Substitutions in a nanobody designed against Cu-Zn superoxide dismutase

The target is Cu-Zn superoxide dismutase: MTFSRLLIAALMLASMPAMAAEKVVAVRAISEAGSGKIIGIIKLSDSEQGLVIAPDLAELPPGQRGFHIHENPNCDALEKDGKKVAGLGAGGHYDPARSSRHEGPSGAGHSGDLPALAVAADGSADQPVVASRLKLADVINRAIVIHAGSDNYSDNPLPLGGGGARIACGIIE

The starting nanobody, numbered sequentially along its chain, is: QLQLVESGGGLVQAGGSMRLSCAASRNVYTMLMGWHRQAPGKQRELVAKIIEQYTRYADSVKGRFTISRDNTKNTVYLQMNSLKVEDTAVYYCAATYAPSAKTYWGQGTQVTVSS

A model of the two together, with the target as the first chain:
């Protein structure tokens, strides 16, 4: 007699569910004329491996696109040398350590240098990437920017990985 | 204090059509709006979402369902065509305020598709 029901101890180990913080960023096409139509969203959330960046975007050039957190929460075109430059208001790549180097998502350069954005043949981007050096809190009040070129994770042969012109931008509020 | 109220659900035969409405208690045009559904014993899943002109659909409903909105009425719609028995679920309206990702949910409306 008396099978003691010690199964209650297993219930004492149940912890409250942890809910990860999450942000949703509206992403707009941009040009020298300023911000245009929304081309989709990006979800941002923390994980054990870093900042998870989950795009749901359309109307992008197929291929690998330069993909970075920029320092300022501003997607405006600004004038430089007499010409309007798309997305110049976002400033440079987020670089709190002041490294001044473009070394990709795993390097010792800009913290804002993300894994390149994969864009499918139909212009969509829906493959998540993880930025192992960032947390959601780091990127609040910054911008996320997509570039016309790719990213070889180096300042050689072209500065900033060869991403070039900024073609889409979202403000992380 | 945002309230969302779904309507338009009910019983429909397979192959039929139905339109759901989600009336918001205040202006929601700056929010990410969506429809989710939950079939018995299944997890709630995204059906469709809309922000401004941008729309996205679950693969299982592409070409059959259309999400739209009327900002003058603070209302989001889901037009469901070519309904299948597997579309049977409770359909929930959701509104997400982007900076905090805070999501407001409606009470749900039952859609039952009979064969």
């Amino acid at each position: 007699m008396t099978f003691s029901r010690l199964l209650i101890a297993a219930l004492m180990l149940a912890s409250m569910p942890a809910m990860a913080a999450e942000k949703v960023v509206a992403v707009r096409a941009i040009s020298e004329a300023g911000s245009g139509k929304i081309i989709g969203i990006i979800k941002l959330s923390d994980s054990e491996q870093g900042l998870v960046i989950a795009p749901d975007l359309a109307e992008l050039p197929p291929g690998q696109r330069g993909f970075h957190i920029h320092e300022n929460p501003n997607c405006d075109a600004l004038e430089k040398d007499g010409k309007k430059v798309a997305g110049l208001g976002a400033g440079g790549h987020y670089d709190p350590a002041r490294s001044s180097r473009h070394e990709g998502p795993s390097g010792a350069g800009h913290s804002g240098d993300l894994p390149a954005l994969a864009v499918a043949a139909d212009g969509s981007a829906d493959q998540p990437v993880v930025a192992s050096r960032l947390k959601l809190a780091d990127v609040i009040n910054r911008a996320i920017v997509i570039h016309a070129g790719s990213d070889n994770y180096s300042d050689n042969p072209l500065p900033l990985g060869g991403g070039g012109a900024r073609i889409a931008c979202g403000i992380i509020e | 204090q945002l309230q969302l109220v779904e309507s338009g659900g009910g019983l429909v035969q397979a192959g039929g059509s139905m339109r759901l409405s989600c009336a918001a208690s205040r202006n929601v045009y700056t929010m990410l709006m969506g429809w989710h559904r939950q079939a018995p014993g299944k997890q709630r899943e995204l059906v469709a979402k809309i922000i401004e002109q941008y729309t996205r659909y679950a693969d299982s409903v592409k070409g059959r369902f259309t999400i739209s909105r009327d900002n003058t009425k603070n209302t989001v719609y889901l037009q469901m065509n070519s309904l299948k028995v597997e579309d049977t679920a409770v359909y929930y309206c959701a509104a997400t305020y982007a900076p905090s990702a805070k999501t407001y949910w409606g009470q749900g409306t039952q859609v039952t598709v009979s064969s």

All structures are computed, and every statement about binding rests on a predicted score for the interface, not on a measurement.

The first variant carries P99Q in the nanobody's CDR3 and ranks worse than the starting design, which serves as the parent sequence. Glutamine frees the backbone from the constraint of the proline ring, but neither design is placed reliably on the target, so contacts cannot explain the result.

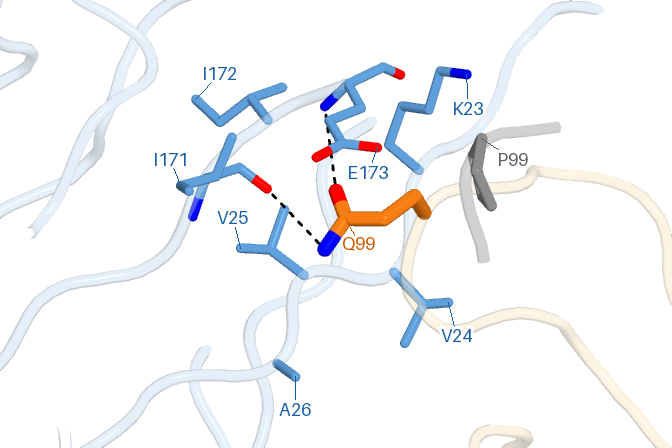
P99Q near target K23, V24, A26 and E173, with the old side chain in gray, the new one in orange and target residues in blue. Dashes in these pictures mark polar contacts in a single prediction; some don't hold up in repeat predictions, and the text doesn't count them.

The next variant, I51V/A101W, is also a poorer predicted binder. It shortens a CDR2 side chain and adds a large aromatic ring to CDR3. The binding mode remains uncertain, and the loss cannot be assigned to either substitution.

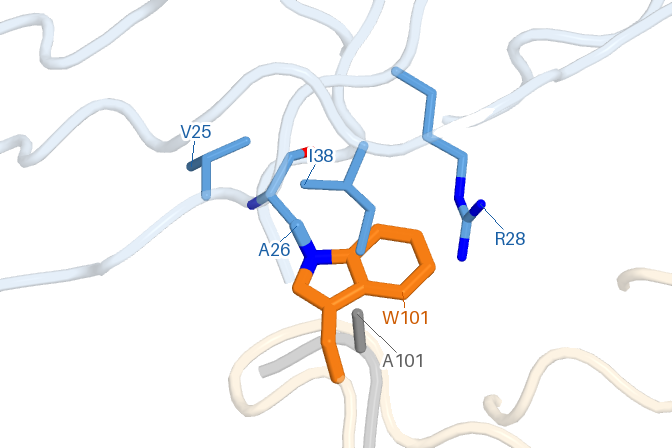
A101W near target V25, A26, R28 and I38, with the old binder superimposed on the new pose.

With R56Y/S100T, predicted affinity falls. CDR2 loses a positive charge and CDR3 gains a methyl group, but again there is no dependable model of the complex from which to read their effects.

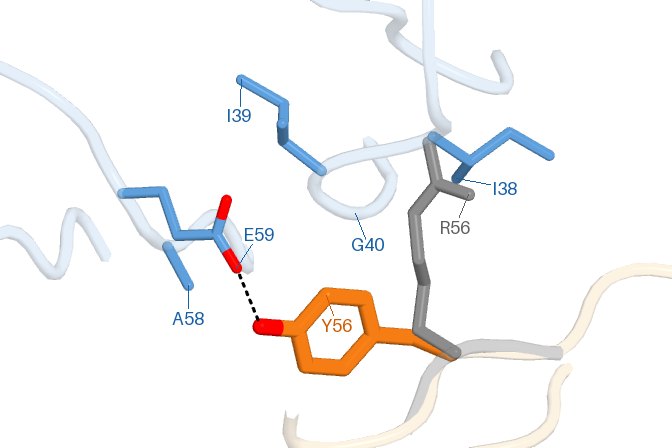
R56Y near target I38, I39, G40, A58 and E59, with the old binder laid onto the new pose.

The pair Y54K/S100D is computed to be unfavorable. It puts a charge in place of a neutral side chain in each of CDR2 and CDR3. The nanobody still has no well-defined position on the target, and the parent sequence stays as it is.

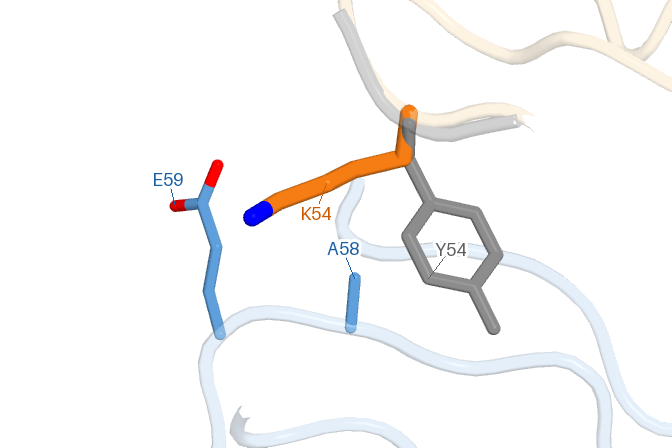
Y54K near target A58 and E59, with the old binder overlaid on the new pose.

The CDR2 substitution K49Y is superior by the score. The complex is now modelled with confidence, and the new tyrosine rests against target I41 while forming a hydrogen bond to target D56. A ring tipped with a hydroxyl plausibly suits these neighbors, one nonpolar and one acidic, better than a flexible, charged lysine does. This variant becomes the parent sequence.

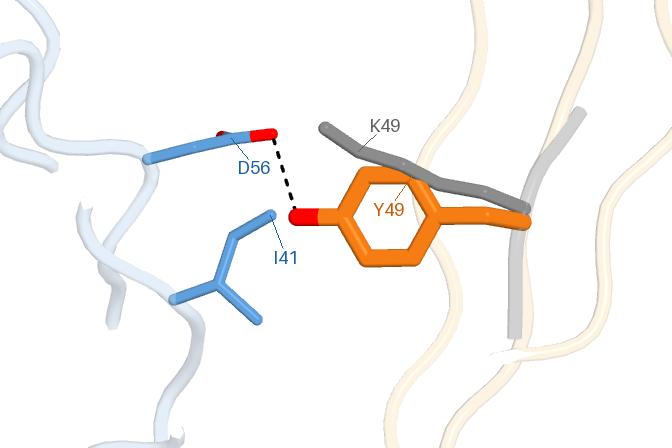
K49Y beside target I41 and D56.

On that background, Y49R/S100D ranks worse. The tyrosine's contacts with target I41 and D56 disappear, along with the faint contact between nanobody S100 and target K23, as the binding mode becomes uncertain again. Arginine may share lysine's shortcomings at position 49, although the aspartate could also contribute. Y49 and S100 are retained.

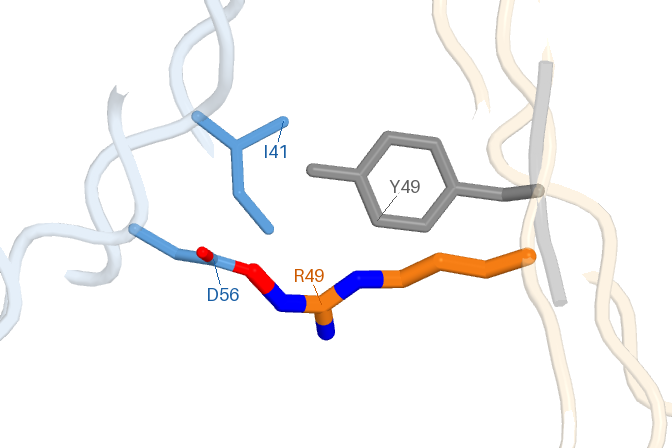
Y49R beside target I41 and D56.

When A98L is introduced into CDR3, predicted affinity rises. Alanine reaches only target V24, whereas leucine lies against both V24 and A26. These residues are two apart on a strand and so point to the same side, and the longer side chain probably buries more of the nonpolar patch they form. A98L joins K49Y in the parent sequence.

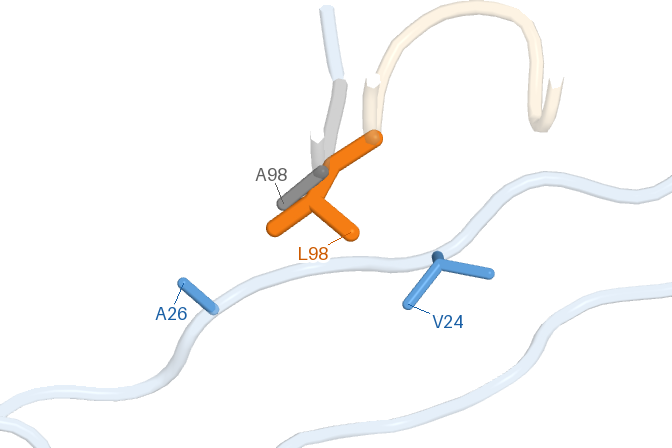
A98L with target V24 and A26.

The CDR2 substitution Y54W leaves the ranking about the same. Tyrosine covers target I38, I39 and G40 and makes a hydrogen bond to the backbone of target D56. Tryptophan covers the same stretch and extends to target A58, but gives up that bond. The gain and the loss may roughly cancel, and the parent sequence keeps Y54.

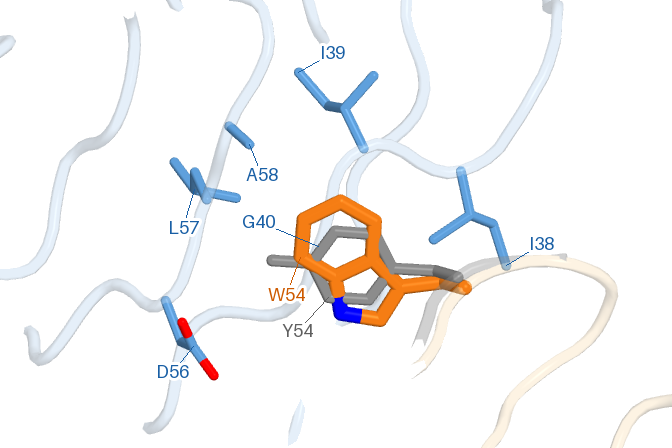
Y54W among target I38, I39, G40, D56 and A58.

The variant L98F is a far poorer predicted binder. Where leucine fits against target V24 and A26, phenylalanine leaves the nanobody without a reliable placement. A likely reading is that this site accepts an aliphatic chain but cannot accommodate a broad, rigid ring. Leucine stays.

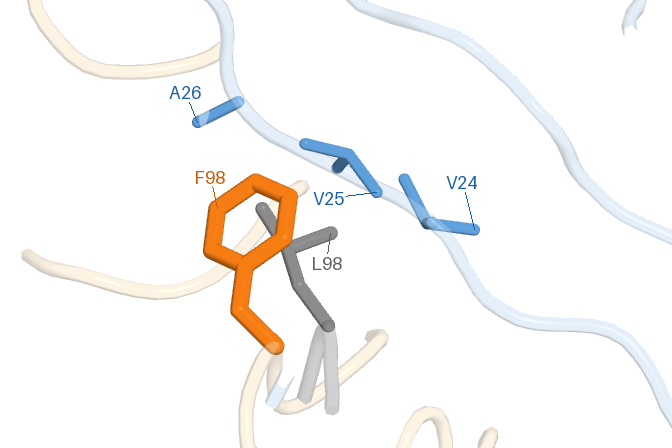
L98F with target V24, V25 and A26.

For I51Y/L98M, predicted affinity is essentially unchanged. Tyrosine at position 51 keeps isoleucine's contact with target I38 and also reaches target A26. Methionine at position 98 no longer contacts A26, but lies against target V24, with a hydrogen bond between their backbones. Nanobody A101 also comes to rest on target E22. Coverage of A26 thus passes from CDR3 to CDR2, which may explain the even result. Neither substitution is carried forward.

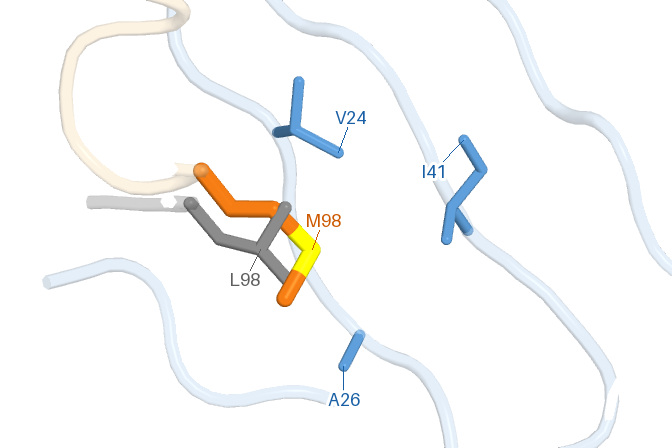
L98M with target V24, A26 and I41.

The combination I51L/Y54W ranks far better than the parent sequence. Leucine at position 51 contacts both A26 and I38 of the target, where isoleucine meets only I38. Tryptophan extends the packing along target I38, I39 and G40 to I41, and it bonds to the backbone of target I39 in place of the tyrosine's hydrogen bond to that of D56. Elsewhere, nanobody A101 gains contact with target E22, while nanobody Y49 loses its close packing with I41 and its bond to D56.

Because Y54W alone makes little difference on the same background, the gain appears to require I51L. Leucine is not tested alone, however, so it may act by itself or by letting the tryptophan settle differently. Both substitutions enter the parent sequence.

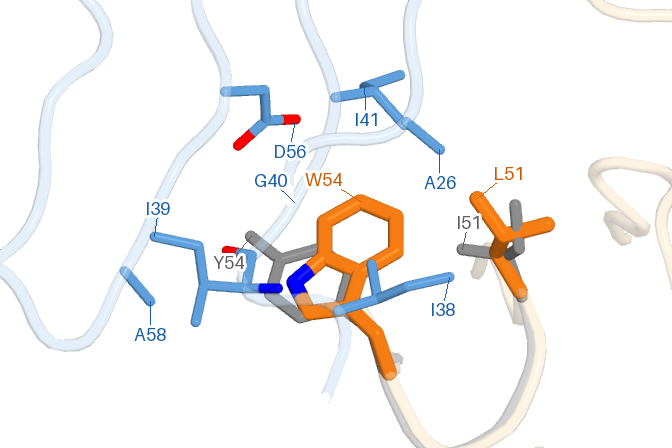
I51L/Y54W with target A26, I38, I39, G40, I41 and D56.

In CDR3, S100Y is inferior by the score. Serine only grazes target E22, and tyrosine only grazes target K23. The clearer changes are nearby, where nanobody L98 loses its backbone hydrogen bond with target V24 and nanobody A101 parts from target E22. The bulky ring seems to disturb the loop while adding little of its own, and it is not kept.

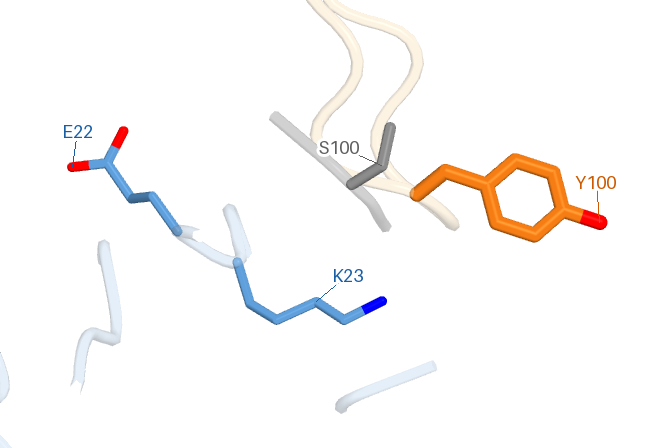
S100Y near target E22 and K23.

Predicted affinity also falls with Y49E. By this stage the tyrosine makes only marginal contact with target I41 and K43, and glutamate merely brushes I41. Nanobody W54 gains contact with target D56, but nanobody R56 now lies close to target K43, bringing two positive charges together. That repulsion, or the loss of the ring, may account for the decline. The parent sequence is unchanged.

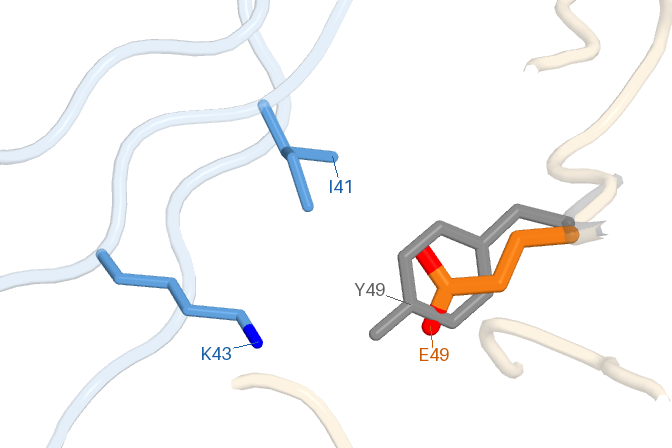
Y49E near target I41 and K43.

The variant E52Q/P99Y is computed to be strongly unfavorable. In CDR2, glutamine preserves the packing against target I38 but reduces the salt bridge with target R28 to a hydrogen bond. In CDR3, tyrosine keeps both of proline's interactions, a backbone hydrogen bond to target K23 and contact with target E173. Nanobody Y49 gains a hydrogen bond to target K43. The lost charge pair is the most visible cost, although this variant alone cannot separate the two substitutions. Neither is adopted.

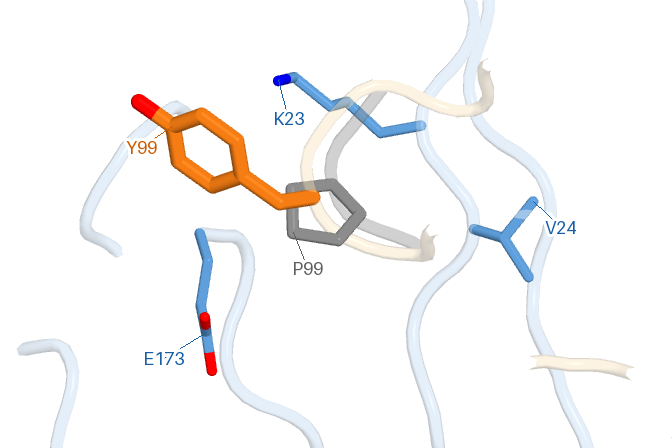
P99Y, as part of E52Q/P99Y, with target K23, V24 and E173.

On its own, P99Y ranks worse than the parent sequence. The backbone bond to target K23 persists and nanobody Y49 again bonds to target K43, but here the contact with target E173 is lost. Since both tyrosine variants fare poorly, with or without that contact, proline may matter chiefly for the shape of the loop. The decline is smaller than for E52Q/P99Y, which suggests that removing the salt bridge carries its own penalty. P99 is retained.

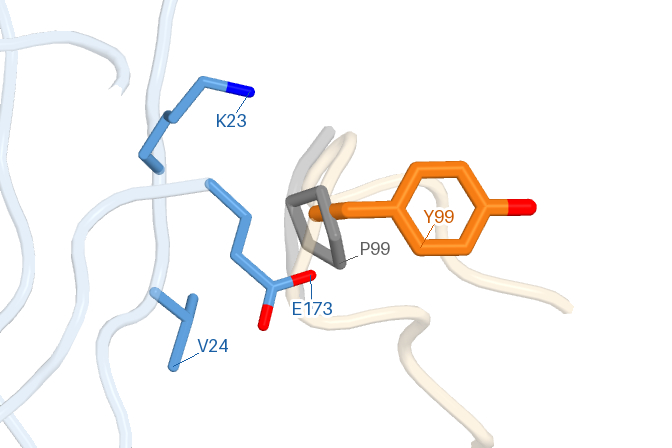
P99Y alone, with target K23, V24 and E173.

The best design of the series carries K49Y/I51L/Y54W/A98L, has a confidently modelled interface and ranks far better than the start. Its sequence is: QLQLVESGGGLVQAGGSMRLSCAASRNVYTMLMGWHRQAPGKQRELVAYILEQWTRYADSVKGRFTISRDNTKNTVYLQMNSLKVEDTAVYYCAATYLPSAKTYWGQGTQVTVSS

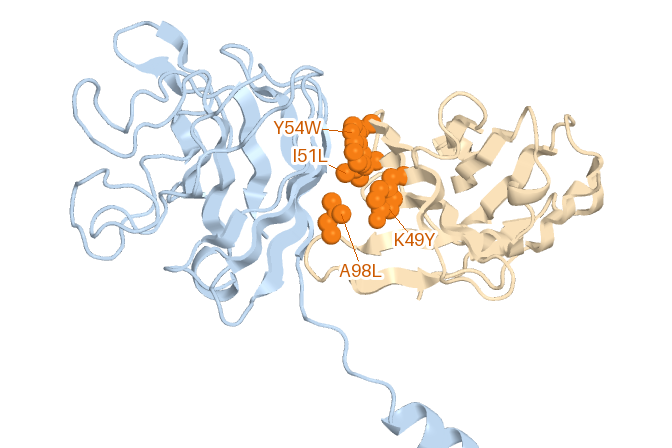
The whole final complex, with the target in pale blue, the nanobody in pale orange and the side chains that differ from the start as orange spheres.

Against this target, the predictions favor a binder that covers the nonpolar surface formed by target V24, A26 and I38 through I41 with side chains of suitable shape. Leucine at nanobody position 98 spans V24 and A26, leucine at 51 spans A26 and I38, and tryptophan at 54, in company with that leucine, lies along I38 through I41. Tyrosine is the preferred residue among those tried at position 49, even though its final contacts are slight.

Polar interactions surround this patch. The predictions favor an acidic residue at nanobody position 52, opposite target R28. The model also pairs nanobody R56 with target D56 in a salt bridge, though no variant isolates its contribution. Nanobody Q53, W54 and L98 form hydrogen bonds to the target backbone at I38, I39 and V24, respectively. In CDR3, proline at 99 and small residues at 100 and 101 suit the approach to target E22, K23 and E173.

The changes to avoid, by these predictions, are a charged residue at nanobody position 49, loss of the negative charge at 52, and aromatic rings at 98, 99 or 100.